# Design review: a minibinder for the fluoride channel FluC

The target is FluC, a bacterial fluoride-specific ion channel that lets cells expel toxic fluoride. The binder is a 65-residue, three-helix minibinder.

Target sequence: MDKWRNLAIGGLMGVAARYLFAGWVYKATGTDFPYGTMAVNLSGCLLVGFFNSLAEVKFLLSPNDRILLMTGFCGAYTTFSTLMLETSNLINDGEMLRAAANFFGSGLLGFLLFRLGACLGTAI

Starting binder sequence: SLYLLFARAFLAMVEETPPPEVVDAAGEFAAIVAADEDDPEIREVLRRLQARVREKIEERERRAQ

A model of the two together, with the target as the first chain:
Amino acid sequence: MDKWRNLAIGGLMGVAARYLFAGWVYKATGTDFPYGTMAVNLSGCLLVGFFNSLAEVKFLLSPNDRILLMTGFCGAYTTFSTLMLETSNLINDGEMLRAAANFFGSGLLGFLLFRLGACLGTAI
Amino acid sequence: SLYLLFARAFLAMVEETPPPEVVDAAGEFAAIVAADEDDPEIREVLRRLQARVREKIEERERRAQ
């Protein structure tokens, strides 16, 4: 029964990658705006689009690979709850325009990057 | 394989100056994969990873004392 093992393996890498990448982005940009969480979520959308095409169009991913990469890794790598928390923090600080940019910008750009990732996966 | 890819990725992460949380995640990963993995290439990478994780944990414990 390897699905839970692969889920845990993917999740551990996803958490580690999110922690490092978000931290690196915040080191470069500061914490005035949640660029770290946004970068993680946007790159995760690109990756899951890419993996989806590898799985559904190219048939290159086994069921265990899907669980490891898509459910485990991408699931742990992106974070909707942190996006909501940081949007709420911007509202509480009186920064409504930045809160809207964080929330709606992540949604719009995330979807566009998902589509780009899917196109890239199909091209391979 | 993906296990080999992830093992190498964790090794690279731990050889930098990793946060303690990354060290802990790498240790858990290595323990999970090593329990059932027979591929000698993966096992060698896991051995190196476990050694680096142990070094980082020992450094952390020495600073706490």

Every structure here, and every verdict on binding, is computed from a modeled interface; nothing is measured.

## The site and the starting interface

The site lies on the target's helices and is mostly greasy: I9, L12, M13, A16, A17, L20, L68 and L69. Polar groups sit among these residues, notably R5, N6, Y19 and D65.

In the starting model, the binder's helix 1 supplies much of the contact. L2 sits against D65, L68 and L69, while Y3 touches the same region and hydrogen-bonds to N6. F6 and F10 cover I9, L12, M13 and A16 between them, with F6 also reaching L68 and L69, and M13 of the binder meets M13, A17 and L20 of the target. The loop's P19 and helix 2's E21 lie by target Y19. Further along helix 2, F29, I32 and V33 gather around I9. Helix 3 makes no steady contact with the target. This starting design is the first reference.

## Helix 2 beside L12, and the greasy face of helix 1

The first variant carries E28→A, on the stretch of helix 2 that faces target L12. The complex formed by the target and this binder is likely tighter than with the reference. Both side chains touch L12, but glutamate brings a charge to a greasy neighbor and alanine does not, which probably accounts for the gain. A28 is carried forward.

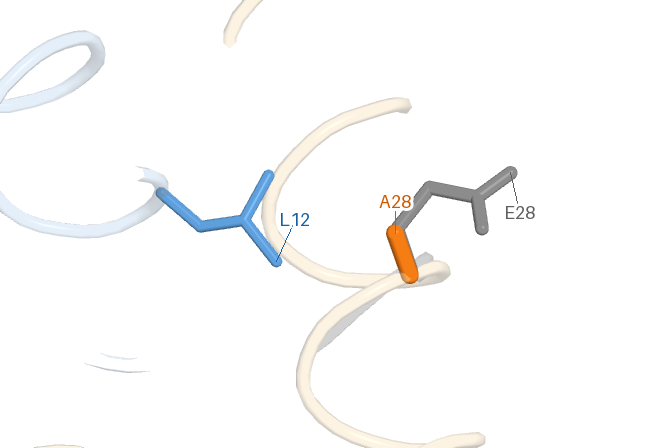
Close-up of E28→A, with the old side chain in gray, the new one in orange and target residue L12 in blue. Here and below, any dashes link polar atoms that lie close in one sampled model; a bond that most other predictions lack is treated as absent in the text.

The next variant pairs L2→I with F6→M, both on helix 1. The modeled complex suggests that the pair loosens binding to the target. In the reference, L2 rests on D65, L68 and L69, and F6 on I9, M13 and L68; the variant has no pose reliable enough to show what replaces those contacts. Methionine lacks phenylalanine's flat aromatic ring, a plausible loss on this surface, but the two swaps are not separated. The reference stands.

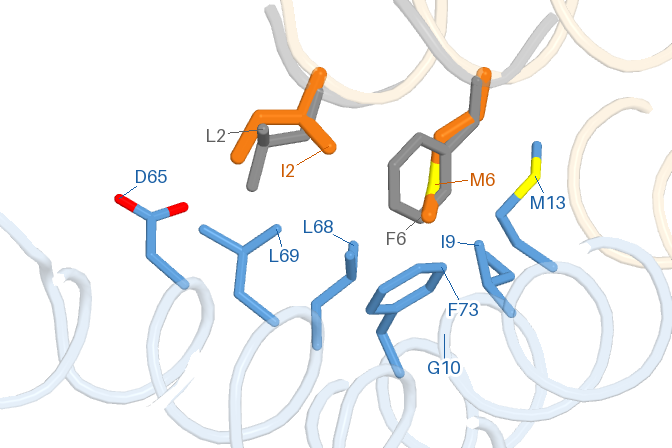
Close-up of L2→I and F6→M, with target residues I9, G10, M13, D65, L68, L69 and F73 drawn.

Position 28 comes up again with A28→V, which exchanges one apolar side chain for a larger one. The A28→V variant is predicted to bind the target worse. A28 has a modest contact with L12, whereas the valine model is too uncertain to read. The likeliest reason is size: valine is bulkier than alanine and may not fit beside L12. A28 stays.

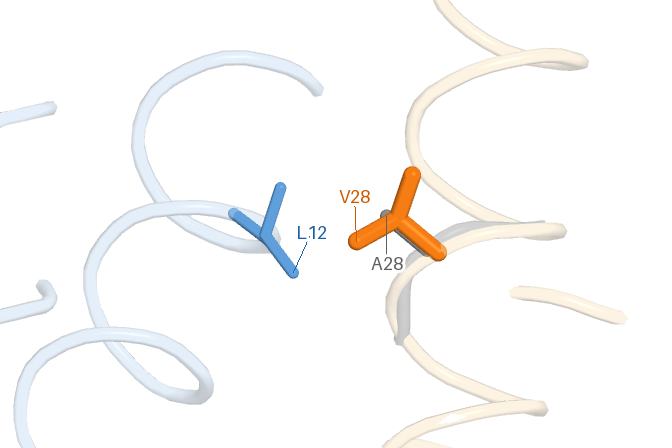
Close-up of A28→V, with target residue L12 drawn.

A25→P changes a helix 2 residue that only grazes L12 and A16. It is binding to the target that is assessed for this variant, and it is predicted to bind far less strongly than the reference. No dependable pose emerges. Proline has no backbone N–H to offer a helix, so it may strain helix 2, though the size of that cost can depend on the surrounding sequence. The reference keeps A25.

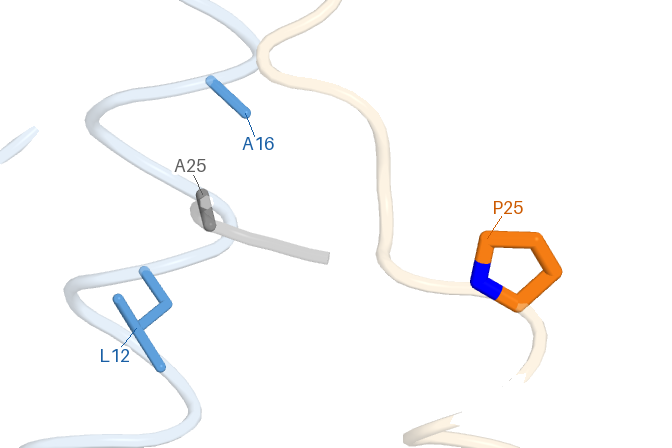
Close-up of A25→P, laid onto the earlier design's pose, with target residues L12 and A16 drawn.

## The loop at Y19, and helix 2 near R5

The following variant combines P19→E in the loop with R48→E on helix 3. Relative to the reference, the pair is predicted to make the interaction with the target stronger. P19 touches Y19 and L20; E19 keeps Y19 but gives up L20, which T17 of the binder now touches instead. R48 has no steady target contact before or after its swap. A polar glutamate may suit the surroundings of Y19, which has a hydroxyl group, but the gain belongs to the pair. Both swaps are carried forward.

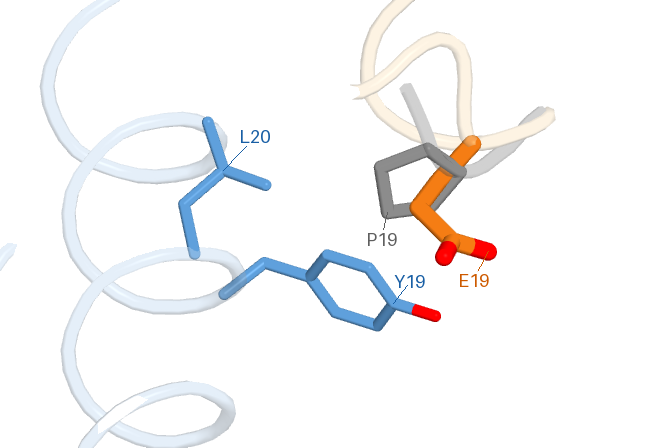
Close-up of P19→E, with target residues Y19 and L20 drawn.

A25→P is then tried alone on this new reference. The binder is again likely far looser than the reference. A25 still only brushes L12 and A16, and the proline model is again unreadable. Strain in helix 2 remains a possible cause, and the changes at 19 and 48 do not relieve the problem. The reference is unchanged.

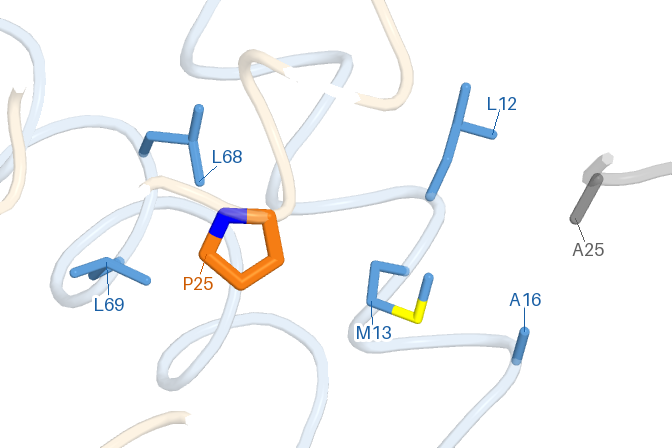
Close-up of A25→P, laid onto the earlier design's pose, with target residues L12, M13, A16, L68 and L69 drawn.

A35→E on helix 2 is paired with A51→E on helix 3. The complex formed by the target and this binder is likely no different in strength from the reference complex. A35 has no steady target contact, while E35 forms a salt bridge with target R5; position 51 stays out of contact throughout. Opposite charges attract, but both must shed water to meet, which may cancel the benefit. Neither swap is carried forward.

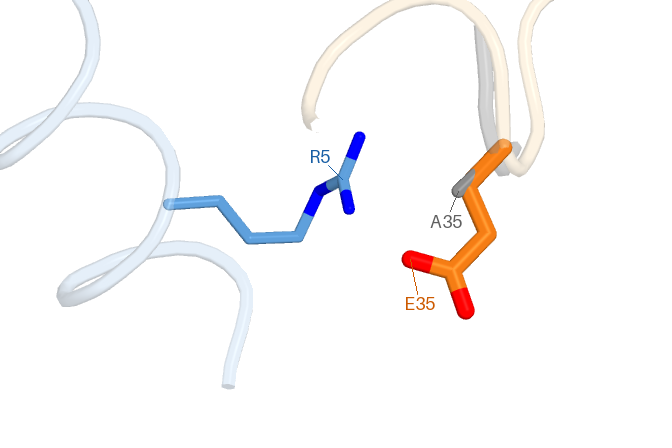
Close-up of A35→E, with target residue R5 drawn.

## Helix 1 at D65, L68 and L69

L2→Y puts a larger aromatic residue near the start of helix 1. The modeled complex suggests that it loosens binding to the target. Y2 reaches the same three residues as L2, namely D65, L68 and L69, but the neighboring Y3 loses its contact with L68. The bulk of the new ring may crowd that neighbor. L2 stays in the reference.

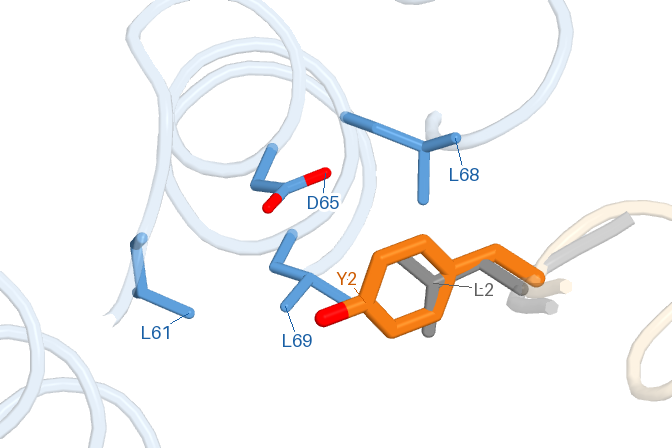
Close-up of L2→Y, with target residues L61, D65, L68 and L69 drawn.

## Position 25, with changes at 35, 50 and 51

A25→P now comes with Q50→R on helix 3. This variant is predicted to bind the target far worse. A25 has its slight contact with L12 and A16, Q50 has none that is steady, and the variant gives no trustworthy pose for either new residue. Adding a positive charge at 50 does not rescue proline here, and the contacts do not say why. The reference holds.

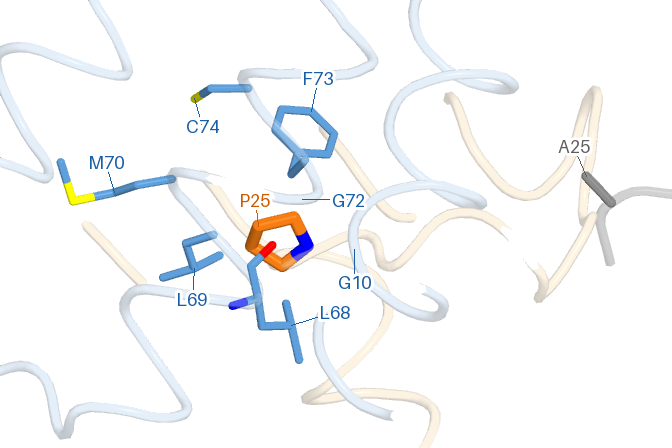
Close-up of A25→P, laid onto the earlier design's pose, with target residues G10, L68, L69, M70, G72, F73 and C74 drawn.

A triple variant joins A25→P, A35→E and Q50→R. Judged on binding to the target, it is predicted to be far weaker than the reference. Of the three original residues, only A25 comes near the target at all, and the new model is too unsure to show whether E35 meets R5. Nothing here assigns the loss to one swap. The reference remains.

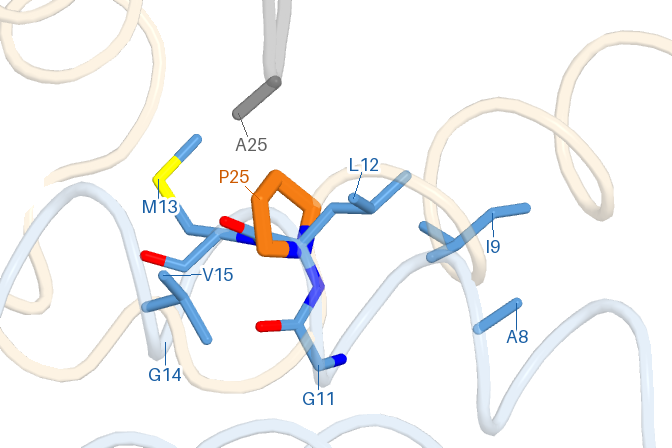
Close-up of A25→P, laid onto the earlier design's pose, with target residues A8, I9, G11, L12, M13, G14 and V15 drawn.

Another triple keeps A25→P and Q50→R but adds A51→E on helix 3. Relative to the reference, this set is predicted to make the interaction with the target much weaker. Positions 50 and 51 have no steady target contact to lose, and the variant's own contacts cannot be read with confidence. The cause stays open, and the reference does not move.

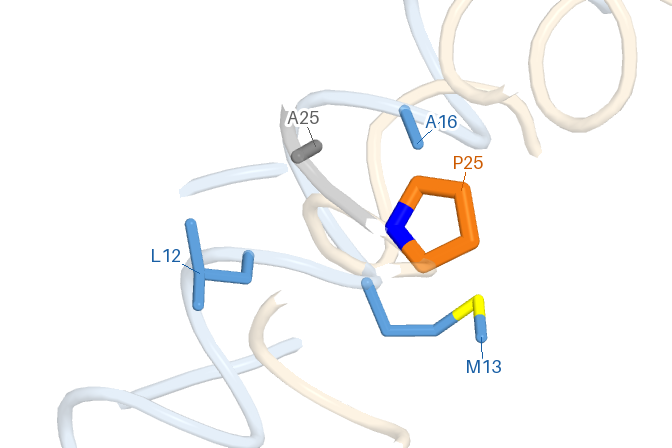
Close-up of A25→P, laid onto the earlier design's pose, with target residues L12, M13 and A16 drawn.

Next, A25→P and A35→E are made together, without a change at 50. This binder is likely tighter than the reference. P25 now rests on L12, a fuller contact than A25 had. E35 makes no steady contact, so a bridge to R5 cannot explain the gain. Elsewhere, binder M13 picks up A16 and E19 gains a hydrogen bond to Y19, while A9 loses target M13 and E21 loses its hydrogen bond to Y19. Proline alone fails on this same reference, so its partner matters to the prediction, but the contacts do not reveal how. P25 and E35 are both carried forward.

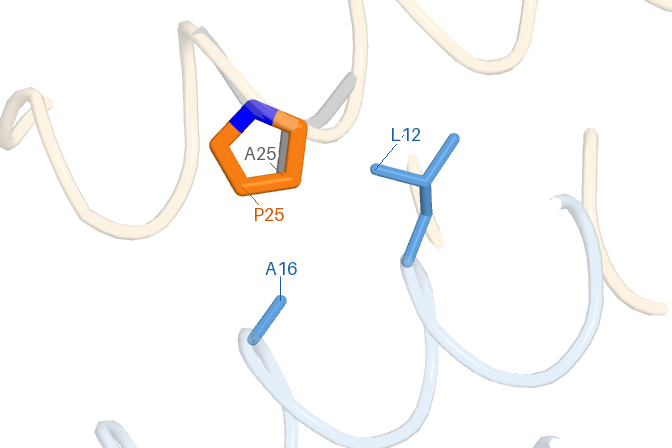
Close-up of A25→P, with target residues L12 and A16 drawn.

## Helix 3, the end of helix 1 and the loop

I57→R replaces a greasy residue on helix 3 with a charged one. The complex formed by the target and this binder is likely far looser than the reference complex. I57 has no steady target contact, and the arginine model is not dependable. The damage may therefore be internal: an isoleucine facing away from the target could help hold the binder's helices together, a role poorly suited to a charge. I57 stays.

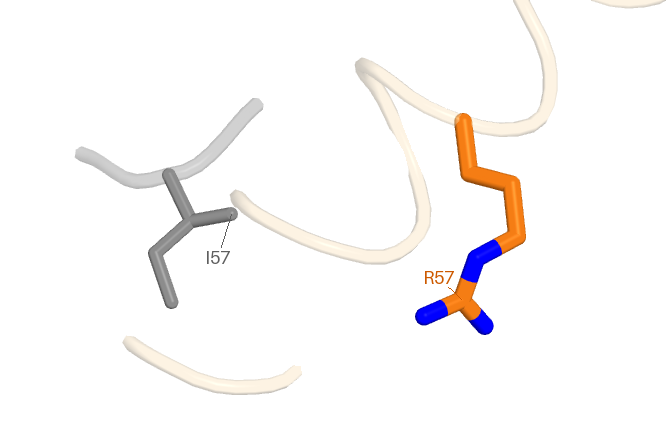
Close-up of I57→R, laid onto the earlier design's pose, with no target residue close enough to be drawn.

E16→A removes a charge near the end of helix 1. The modeled complex suggests that this swap greatly loosens binding to the target. Neither E16 nor A16 of the binder has a steady target contact, so the interface offers no explanation. E16 is kept in the reference.

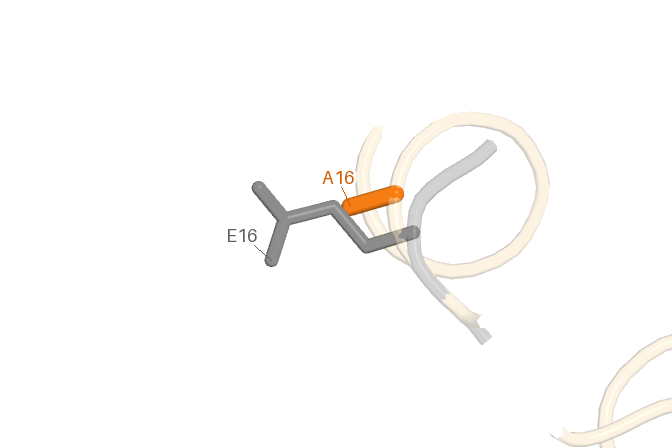
Close-up of E16→A, with no target residue close enough to be drawn.

A9→Y on helix 1 is combined with E19→R in the loop. The double variant is predicted to bind the target far worse. A9 lies lightly against target M13, and E19 both touches Y19 and hydrogen-bonds to it; the variant shows no reliable replacement for either. Tyrosine is much larger than alanine and may not fit at position 9, but the charge reversal at 19 could equally be at fault. Neither swap is adopted.

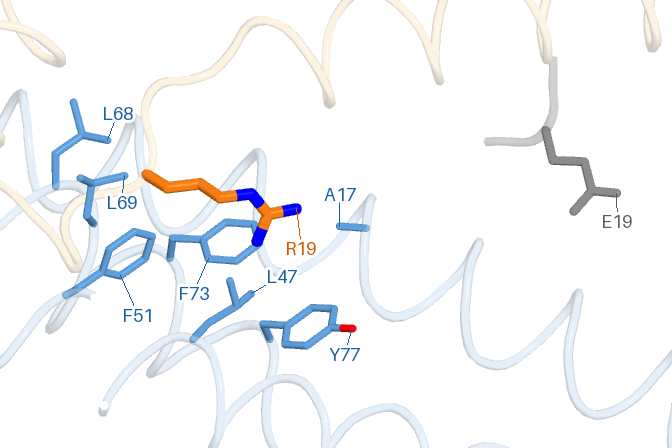
Close-up of E19→R, laid onto the earlier design's pose, with target residues A17, L47, F51, L68, L69, F73 and Y77 drawn.

The last variant joins E16→A, P18→D in the loop and Q50→R on helix 3. Assessed for binding to the target, it is predicted to bind more strongly than the reference. None of the three positions has a steady target contact before or after. E16→A alone is predicted to be harmful on this same reference, so its effect depends on its company, but the contacts do not show which partner matters. All three swaps are carried forward.

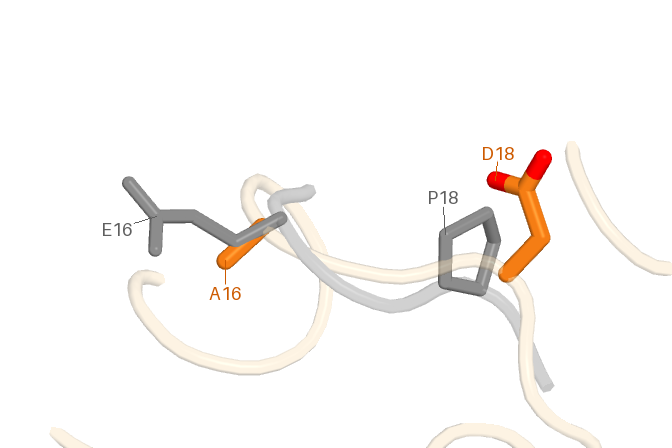
Close-up of E16→A and P18→D, with no target residue close enough to be drawn.

## The finished design

This triple variant is the best design overall, and its predicted binding is far stronger than the starting design's. Relative to the start it carries E16→A, P18→D, P19→E, A25→P, E28→A, A35→E, R48→E and Q50→R.

Final binder sequence: SLYLLFARAFLAMVEATDEPEVVDPAGAFAAIVAEDEDDPEIREVLRELRARVREKIEERERRAQ

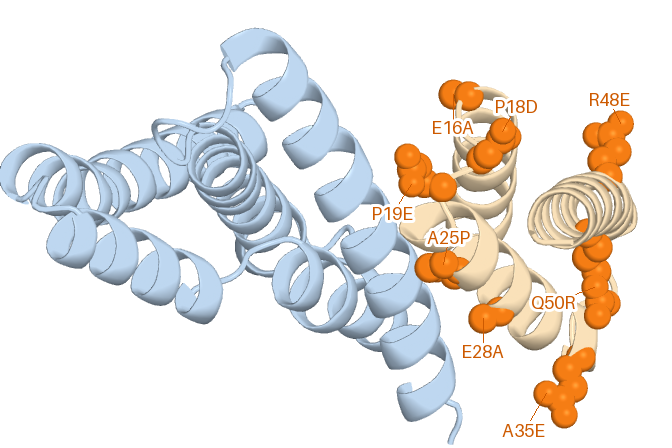
The whole final complex, with the target in pale blue, the binder in pale orange and the side chains that differ from the start shown as orange spheres.

## What this target wants from a binder

The predictions favor a greasy helix 1 laid along the target's own helices. L2 covers D65, L68 and L69, and leucine is the best residue tried there: tyrosine is predicted to be worse, as is isoleucine when paired with F6→M. F6 and F10 bring aromatic surface to I9, L12, M13 and A16, and binder M13 adds a flexible apolar contact with M13, A16 and L20. F10 and M13 are never varied, so their importance is inferred from contacts alone. Y3 combines apolar contact with a hydrogen bond to N6.

On helix 2, position 28 calls for something small and uncharged beside L12, since alanine is favored over both glutamate and valine. F29, I32 and V33 supply apolar cover for I9, and D36 forms a salt bridge with R5 in the final model. A second acid at 35 can also reach R5, but that contact brings no clear predicted gain. In the loop, a glutamate at 19 suits Y19 in the favored designs, though its benefit is never isolated from R48→E.

The predictions advise against a charge at 57, even though that residue does not touch the target. They also advise against treating proline at 25 or alanine at 16 as safe single swaps: each is predicted to be harmful alone and appears in a favored design only with particular partners. Such positions are best tested in combination, and their effects should not be read from interface contacts alone.